# Nanobody design against a RelE/StbE family toxin

The target was a type II toxin-antitoxin system mRNA interferase toxin of the RelE/StbE family, from a Candidatus Levybacteria bacterium.

Target sequence: MNQRRKDEFEIVLPSSGKGKRELELLHRRRKRQVEKALSKLRNNPTDYTVKGIEKINEHNLGEYTIRVSKGDRIYYDVDRKNKRVLLLRAGKHDLYRLL

Starting nanobody (VHH), numbered sequentially along the chain: QVQLVESGGGLVQAGGSLRLSCAASGNLSLANTIGWYRQTPGSQRELVATIEVLFGKFAGNTNYVDSVKGRFTISGDNAKNTVYLQMSSLKPEDTAVYYCNLQEGDEDDGITYDYWGQGTQVTVSS

Structure prediction before any mutation:
Amino acid sequence: MNQRRKDEFEIVLPSSGKGKRELELLHRRRKRQVEKALSKLRNNPTDYTVKGIEKINEHNLGEYTIRVSKGDRIYYDVDRKNKRVLLLRAGKHDLYRLL
Amino acid sequence: QVQLVESGGGLVQAGGSLRLSCAASGNLSLANTIGWYRQTPGSQRELVATIEVLFGKFAGNTNYVDSVKGRFTISGDNAKNTVYLQMSSLKPEDTAVYYCNLQEGDEDDGITYDYWGQGTQVTVSS
């Protein structure tokens, strides 16, 4: 019904690789929770007042992470100039602690 | 809310081909699968073919009933939100009403919702 607002961030998925497969697996398991998290990212992907958003500065994972569920996270970069959220990785484990 | 509109049915001679289309509209972000069922009078609807949906896009695995493998192909056009069933080597036993189905849900919670189109008649003459 409602159109995406002009000032919202665009969600960009990886086109190939490990991150693509991880995101697909998480979306299959937690479709509703993933879509709820993506809605938050469309509004303000760097809003630290949103519970679950954290800056991590891990070059292999991304600049930020958002909690999808207990133990599941999506890792991403933000392109503010083009208003895009670049999804990079997802996992049931805390990936930045294992790398 | 999702709406599904089928087209492409008709009368065809045995050995011939048809392509069915199912245009989906609405929010597909929760869709799990989309595909085709068929039904003859007095019988239950039978799965024909499905394609997986991820992030609102037709992707992933396809599934077919054994009786159509090698003859039918399901595919999708994400730009048009449309799924196709290419039917080849048609037989009189393929005669049925073909329904588009979209199922919402995820693997963990087990809750699903089904949307159905109006159906399109396929008749294969001998």
């Amino acid at each position: 019904m409602n159109q995406r607002r002009k000032d919202e961030f665009e969600i960009v998925l990886p086109s190939s690789g490990k991150g693509k497969r991880e995101l697909e697996l998480l979306h299959r398991r937690r479709k509703r929770q993933v879509e709820k998290a993506l809605s938050k990212l469309r509004n303000n992907p760097t809003d630290y007042t949103v519970k679950g958003i954290e800056k991590i500065n891990e070059h292999n994972l991304g600049e930020y992470t958002i909690r999808v569920s207990k133990g599941d996270r999506i890792y991403y970069d933000v392109d503010r100039k083009n208003k895009r959220v670049l999804l990079l990785r997802a996992g049931k484990h805390d990936l930045y602690r294992l790398l | 809310q999702v709406q599904l509109v089928e087209s492409g049915g008709g009368l065809v001679q045995a050995g011939g081909s048809l392509r069915l289309s199912c245009a989906a509209s609405g929010n597909l972000s929760l869709a799990n699968t989309i595909g085709w069922y068929r039904q003859t009078p007095g019988s239950q609807r039978e799965l024909v073919a499905t394609i997986e949906v991820l992030f609102g896009k037709f992707a992933g695995n396809t599934n077919y009933v054994d009786s159509v493998k090698g003859r039918f192909t399901i595919s999708g056009d994400n730009a048009k939100n449309t799924v196709y069933l290419q039917m080849s080597s048609l037989k009189p036993e393929d005669t049925a009403v073909y329904y588009c189905n979209l199922q919402e849900g995820d693997e963990d919670d087990g809750i699903t919702y089904d949307y159905w189109g109006q159906g399109t008649q396929v008749t294969v003459s001998s």

All structures and effects on binding described here were computed, and none was measured in a laboratory.

## The CDR loops and the target's charged surface

Trial 1 introduced E52Q/Y113D into the starting nanobody, which served as the template, meaning the best design so far. The binder's Glu52, in CDR2, formed a salt bridge with target Arg28, while Tyr113, in CDR3, had no consistent contact. The pair was predicted to be strongly deleterious, and the complex could not be modelled with confidence. Glutamine has roughly the shape of glutamate without its charge, so losing the salt bridge was a plausible cause, although Y113D could also have contributed.

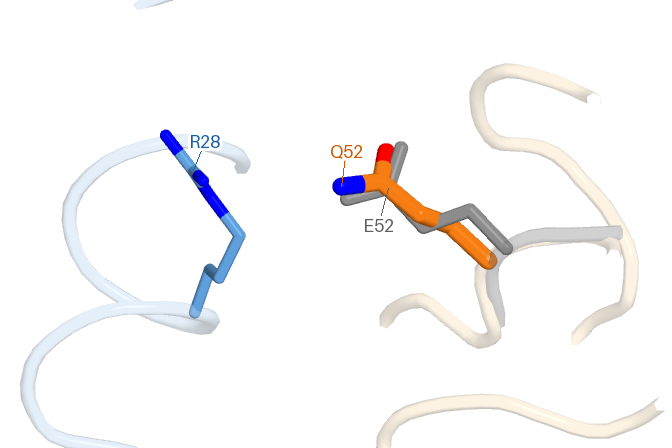
E52Q beside target Arg28, with the old side chain in gray, the new one in orange and target residues in blue. The close-ups each come from a single predicted structure, whose polar contacts are dashed; some don't hold up in repeat predictions, and the text doesn't count them.

Trial 2, S29D/L30F, altered CDR1, where the binder's Ser29 rested against target Glu35 and Leu30 lay across target Lys31, Arg32 and Glu35. The predicted effect was highly deleterious, with no reliable binding geometry. Aspartate may have been repelled by Glu35, and phenylalanine may have been too bulky, but this trial could not separate the two.

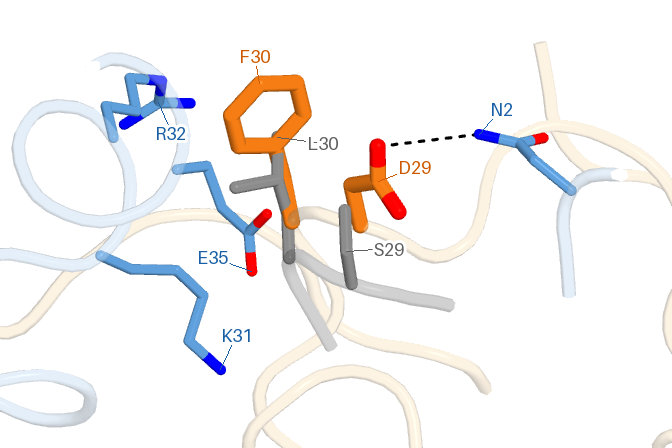
S29D/L30F with target Asn2, Lys31, Arg32 and Glu35.

Trial 3 combined L54I/D106Y. In CDR2, Leu54 touched target Glu24 and Arg28. In CDR3, Asp106 lay against target Arg29 and Lys31, hydrogen bonded to the Lys31 backbone and formed a salt bridge with target Arg32. These changes were predicted to be severely deleterious, leaving the binder's placement uncertain. Tyrosine put a large, neutral ring where a small acid had complemented a basic patch, and isoleucine's branching close to the backbone may also have altered the fit.

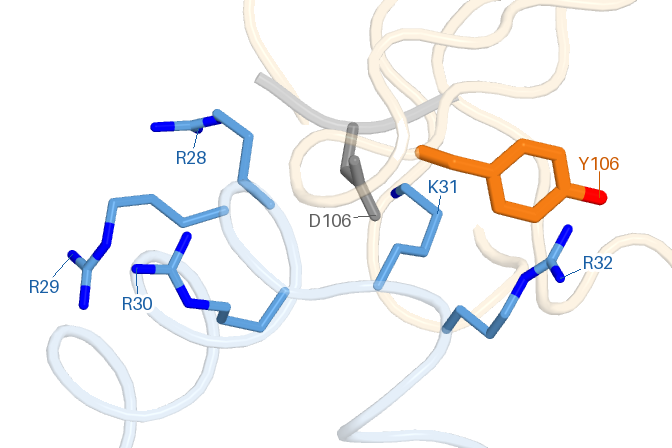
D106Y beside target residues Arg28 through Arg32.

Trial 4 made the single change S29R, at the CDR1 serine that touched target Glu35. It was predicted to be beneficial and became part of the template. The new arginine kept the Glu35 contact and reached target Arg42. Elsewhere, the binder's Asp106 gained a contact with target Arg30 and a hydrogen bond to the target's Arg32 backbone, while Asp108 formed a backbone-to-backbone hydrogen bond with target Arg29. Longer reach and a positive charge near Glu35 probably outweighed the like charge of Arg42, although no salt bridge to Glu35 appeared.

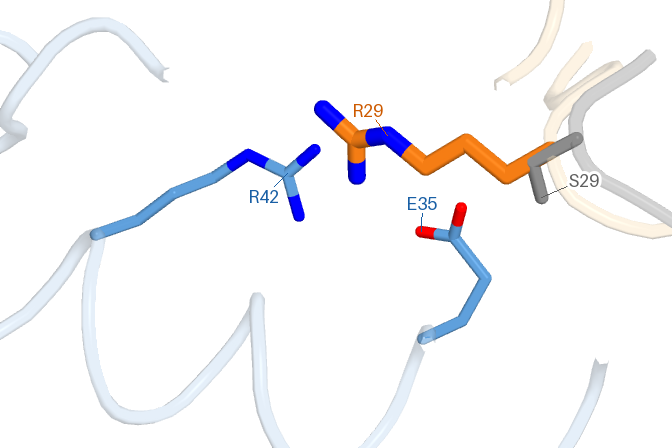
S29R with target Glu35 and Arg42.

## The hydrophobic contacts and CDR3

Trial 5 tested L30F/F55W. The binder's Leu30 still lay on target Lys31, Arg32 and Glu35. Phe55, in CDR2, nestled among target Leu13, Leu23, His27 and Leu38, with its backbone hydrogen bonded to His27. The combination was predicted to be strongly deleterious, and no dependable complex emerged. Both side chains had grown, so crowding at either site was possible.

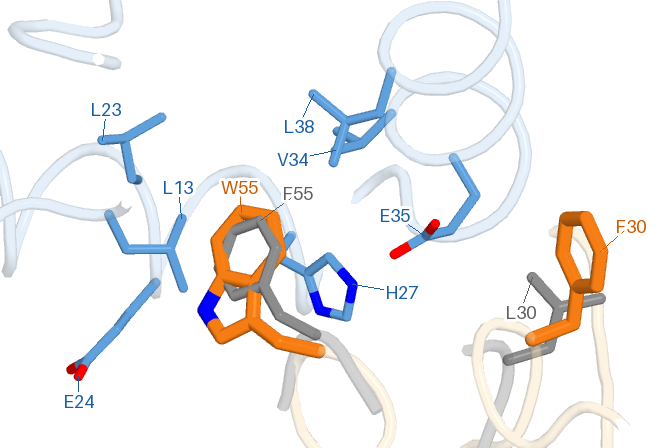
L30F/F55W with target Leu13, Leu23, His27, Glu35, Leu38 and nearby residues.

Trial 6 applied L30F alone to the leucine lying on target Lys31, Arg32 and Glu35. Even by itself, this change was predicted to be highly deleterious and left the binding mode unresolved. The aliphatic stems of these charged residues apparently accommodated leucine better than a broad, rigid ring. L30F could therefore have accounted for the outcomes of trials 2 and 5, which left the effects of S29D and F55W unknown.

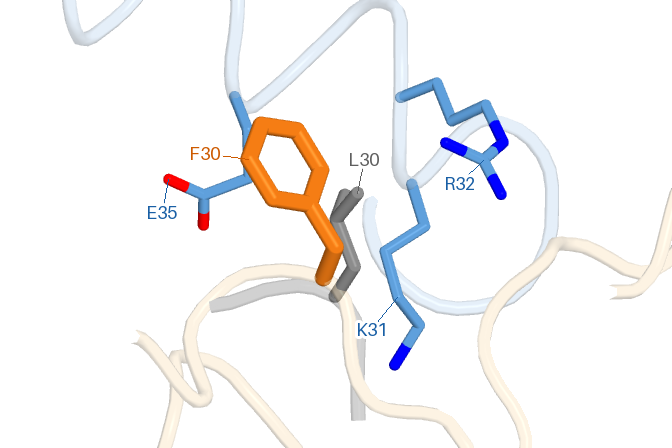
L30F against target Lys31, Arg32 and Glu35.

Trial 7, D106R/D108N, replaced two CDR3 acids. Asp106 touched target Arg29, Arg30 and Lys31 and hydrogen bonded to the target backbone at Lys31 and Arg32. Asp108 lay against target Arg29, bonded to its backbone and formed a salt bridge with target Arg30. A severely deleterious effect was predicted, with no trustworthy placement of the nanobody. Removing both negative charges and adding a positive one probably made the loop a poor match for this basic stretch.

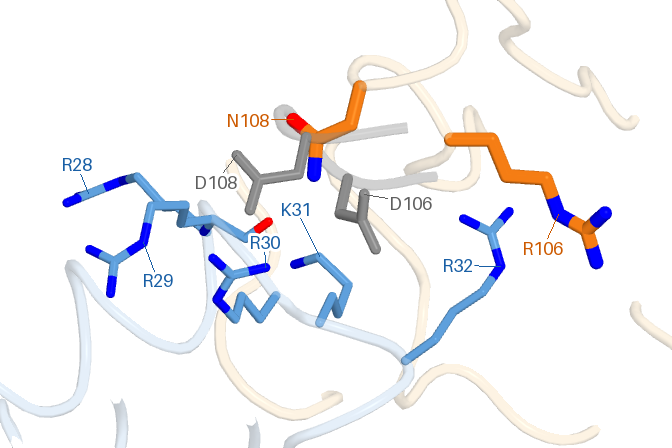
D106R/D108N, superimposed on the template's pose, with target residues Arg28 through Arg32.

Trial 8 made F55L, at the binder ring seated among target Leu13, Leu23, His27 and Leu38. The change was predicted to be strongly deleterious, and the variant could not be positioned reliably. Leucine is smaller and lacks a flat aromatic face, so hydrophobicity alone seemed insufficient to fill this site.

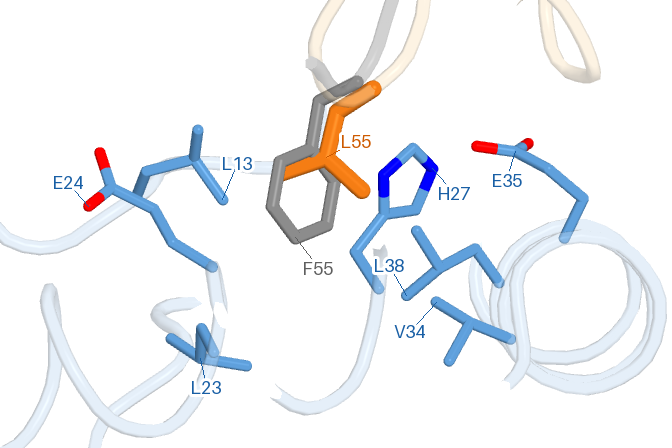
F55L with target Leu13, Leu23, His27, Leu38 and their neighbors.

Trial 9 paired L30I/Y113S. The binder's Leu30 contacted target Lys31, Arg32 and Glu35, whereas Tyr113 had no lasting contact. Together the changes were predicted to be beneficial, and both entered the template. Ile30 touched the same target residues as leucine, Ser113 made no consistent contact, and the binder's Thr112 gained a hydrogen bond to target Arg32. The backbones of binder Ala31 and Val53 lost their hydrogen bonds to target Lys31, and Asp106 lost its bond to the target's Arg32 backbone. This exchange did not clearly explain the gain, and neither change could be credited alone. Still, position 30 had accepted a second aliphatic residue of leucine's size.

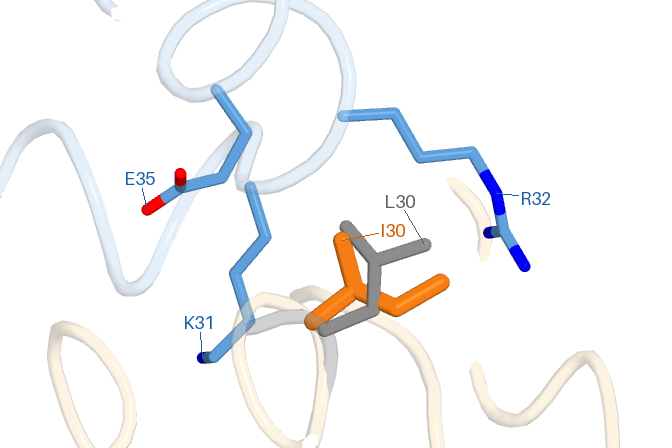
L30I against target Lys31, Arg32 and Glu35.

Trial 10, F55Y, added a hydroxyl to the binder ring that contacted target Leu13, Leu23, His27 and Leu38. This small addition was predicted to be highly deleterious, with no well-defined complex. The hydroxyl may have lacked room or a hydrogen-bonding partner among the leucines. Taken with F55L, the result suggested a site sensitive to both shape and polarity.

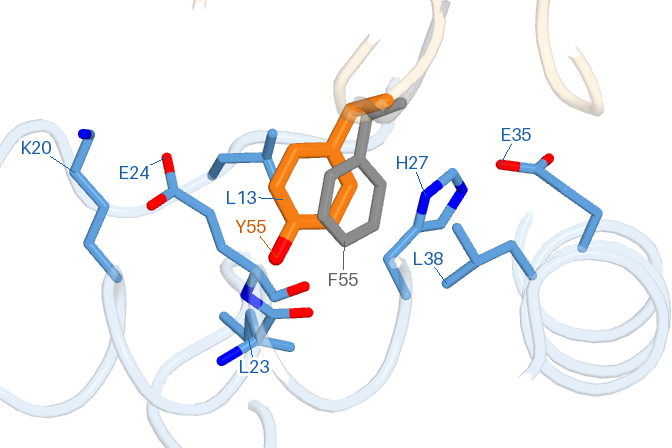
F55Y, overlaid on the template's pose, with target Leu13, Leu23, His27, Leu38 and surrounding residues.

## The target's N-terminus and the loop at Arg30

Trial 11 introduced N27L/T112A. The binder's Asn27, in CDR1, touched and hydrogen bonded to target Asn2, and Thr112 hydrogen bonded to target Arg32. The prediction for the pair was strongly deleterious, and the interface could not be modelled reliably. Neither new side chain can form hydrogen bonds, so the loss of either polar contact might have been responsible.

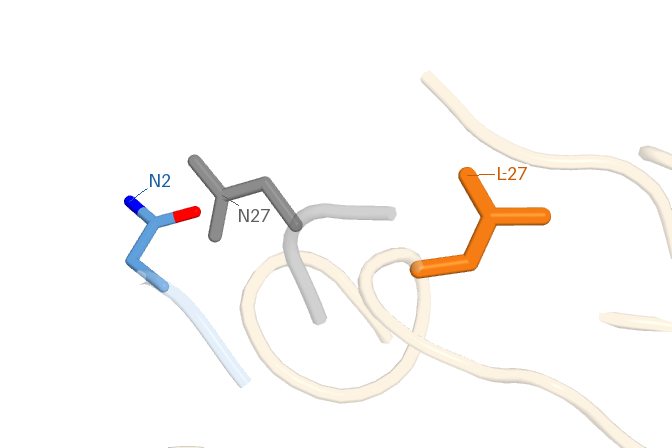
N27L, superimposed on the template's pose, beside target Asn2.

Trial 12 made G56L in CDR2, where the glycine only grazed target Met1. The change was predicted to be severely deleterious, leaving no credible binding geometry. So slight a contact did not explain the result. Glycine permits backbone angles that are unfavorable for leucine, and it may have let the loop present the neighboring Phe55. The added bulk could also have caused crowding.

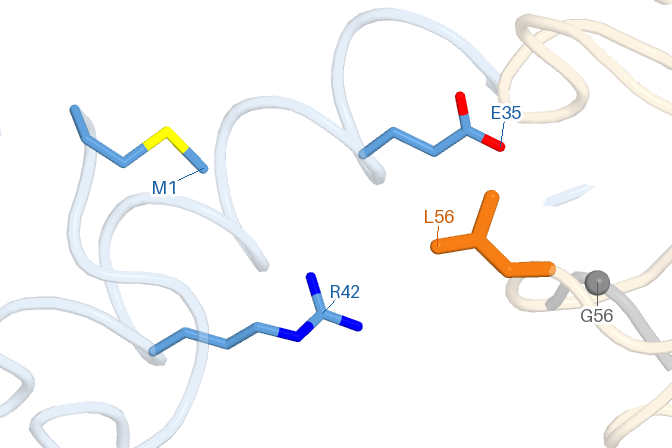
G56L with target Met1, Glu35 and Arg42.

Trial 13 combined N32T/D108H. The binder's Asn32, in CDR1, hydrogen bonded to target Lys31. Asp108 formed a salt bridge with target Arg30, touched target Arg29 and bonded to its backbone. A beneficial effect was predicted, and both changes were carried into the template. Thr32 only brushed Lys31, but the backbone of binder Val53 regained its hydrogen bond to that lysine. His108 kept the backbone bond to target Arg29, and it lay against and hydrogen bonded to Arg30 in place of the salt bridge. Either the histidine's fit or the restored Val53 bond might have helped. A negative charge at position 108 was evidently dispensable here, which pointed to D106R as the likelier problem in trial 7.

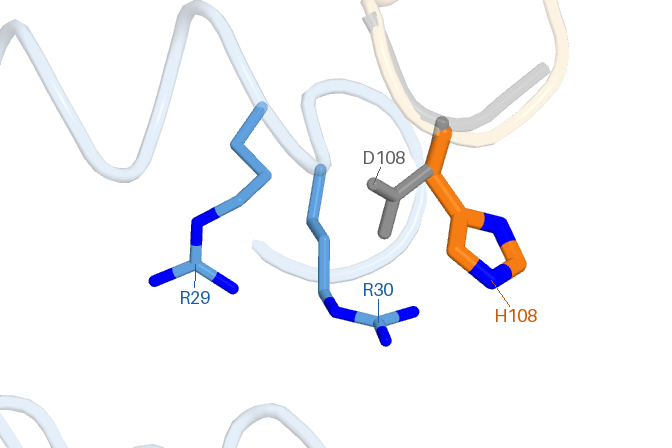
D108H with target Arg29 and Arg30.

## The helix around Arg28 and Lys31

Trial 14 tested N27K/L54F. The binder's Asn27 now made only marginal contact with target Asn2, while Leu54 rested on target Glu24, His27 and Arg28. The two changes were predicted to be strongly deleterious. Lys27 found no stable partner, and Phe54 kept the contacts with Glu24 and Arg28 but lost His27. The ring may have fitted the helix less closely than leucine, or the extra positive charge may have been unfavorable near such a basic target.

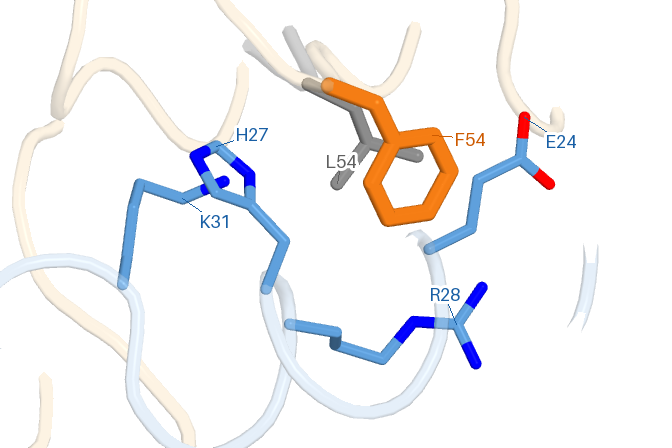
L54F with target Glu24, His27, Arg28 and Lys31.

Trial 15 made T32R/D106S. The binder's Thr32 lightly touched target Lys31, and Asp106 contacted target Arg29, Arg30 and Lys31 while hydrogen bonding to the Lys31 backbone. The predicted outcome was highly deleterious. The new arginine scarcely engaged Lys31. Ser106 touched Arg30 and bonded to the backbone of target Arg29 instead of Lys31, and the binder's Ile30 lost contact with target Arg32. Both changes made the binder more positive, which probably worked against it on this surface.

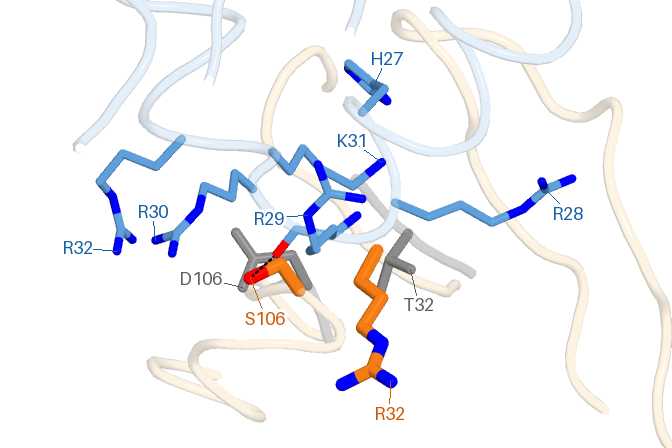
T32R/D106S with target residues His27 through Arg32.

Trial 16, E52D/D106T, changed the binder glutamate that formed a salt bridge with target Arg28, along with the aspartate lying against target Arg29, Arg30 and Lys31. This pair was predicted to be severely deleterious, and its binding mode remained uncertain. Aspartate at position 52 kept the charge but may have been too short to reach Arg28, while threonine removed the charge at position 106. Either could have sufficed.

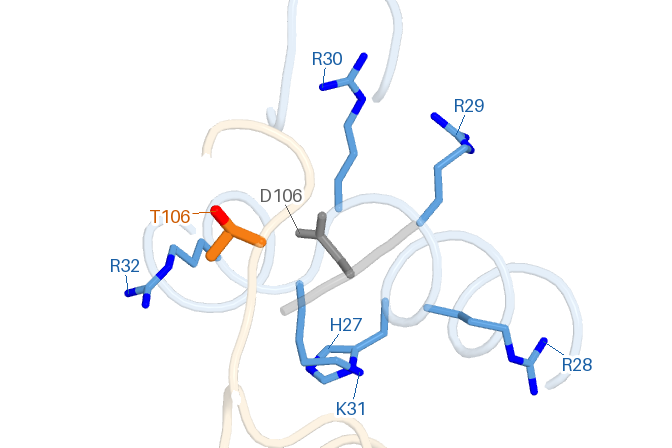
D106T, overlaid on the template's pose, with target residues His27 through Arg32.

## The whole interface

The best design was the template from trial 13, carrying S29R/L30I/N32T/D108H/Y113S. Its predicted binding was far better than that of the starting nanobody, and its interface was modelled with confidence. In this model the binder's Glu104 also formed a salt bridge with target Arg32.

Final sequence: QVQLVESGGGLVQAGGSLRLSCAASGNLRIATTIGWYRQTPGSQRELVATIEVLFGKFAGNTNYVDSVKGRFTISGDNAKNTVYLQMSSLKPEDTAVYYCNLQEGDEHDGITSDYWGQGTQVTVSS

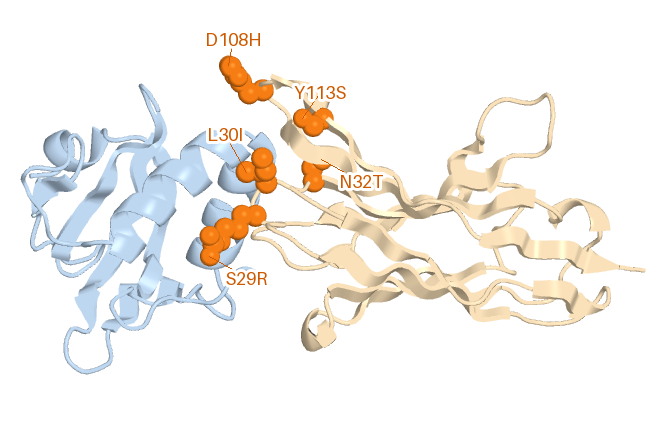
The final complex, with the target in pale blue, the binder in pale orange and side chains that differ from the start as orange spheres.

The predictions favored a binder that combined closely fitted hydrophobic side chains with acidic and hydrogen-bonding partners for the target's basic stretch from Arg28 to Arg32. The clearest evidence came from single changes. Binder position 55 called for phenylalanine, rather than leucine or tyrosine, among target Leu13, Leu23, His27 and Leu38, and glycine was preferred to leucine at position 56. Position 30 suited leucine or isoleucine against target Arg32 and Glu35, but not phenylalanine. At position 29, arginine was favored over serine, spanning target Glu35 and Arg42.

Evidence for the other positions came from paired changes and was less certain. It supported keeping the binder's Glu52 opposite target Arg28, Leu54 against the same helix, Asp106 beside target Arg29 to Lys31, and hydrogen-bonding side chains at positions 27 and 112. Histidine was a suitable partner for target Arg30 at position 108. Overall, the predictions argued against larger rings at the hydrophobic contacts, removal of the acids at positions 52 and 106, and added positive charge facing the target's basic stretch.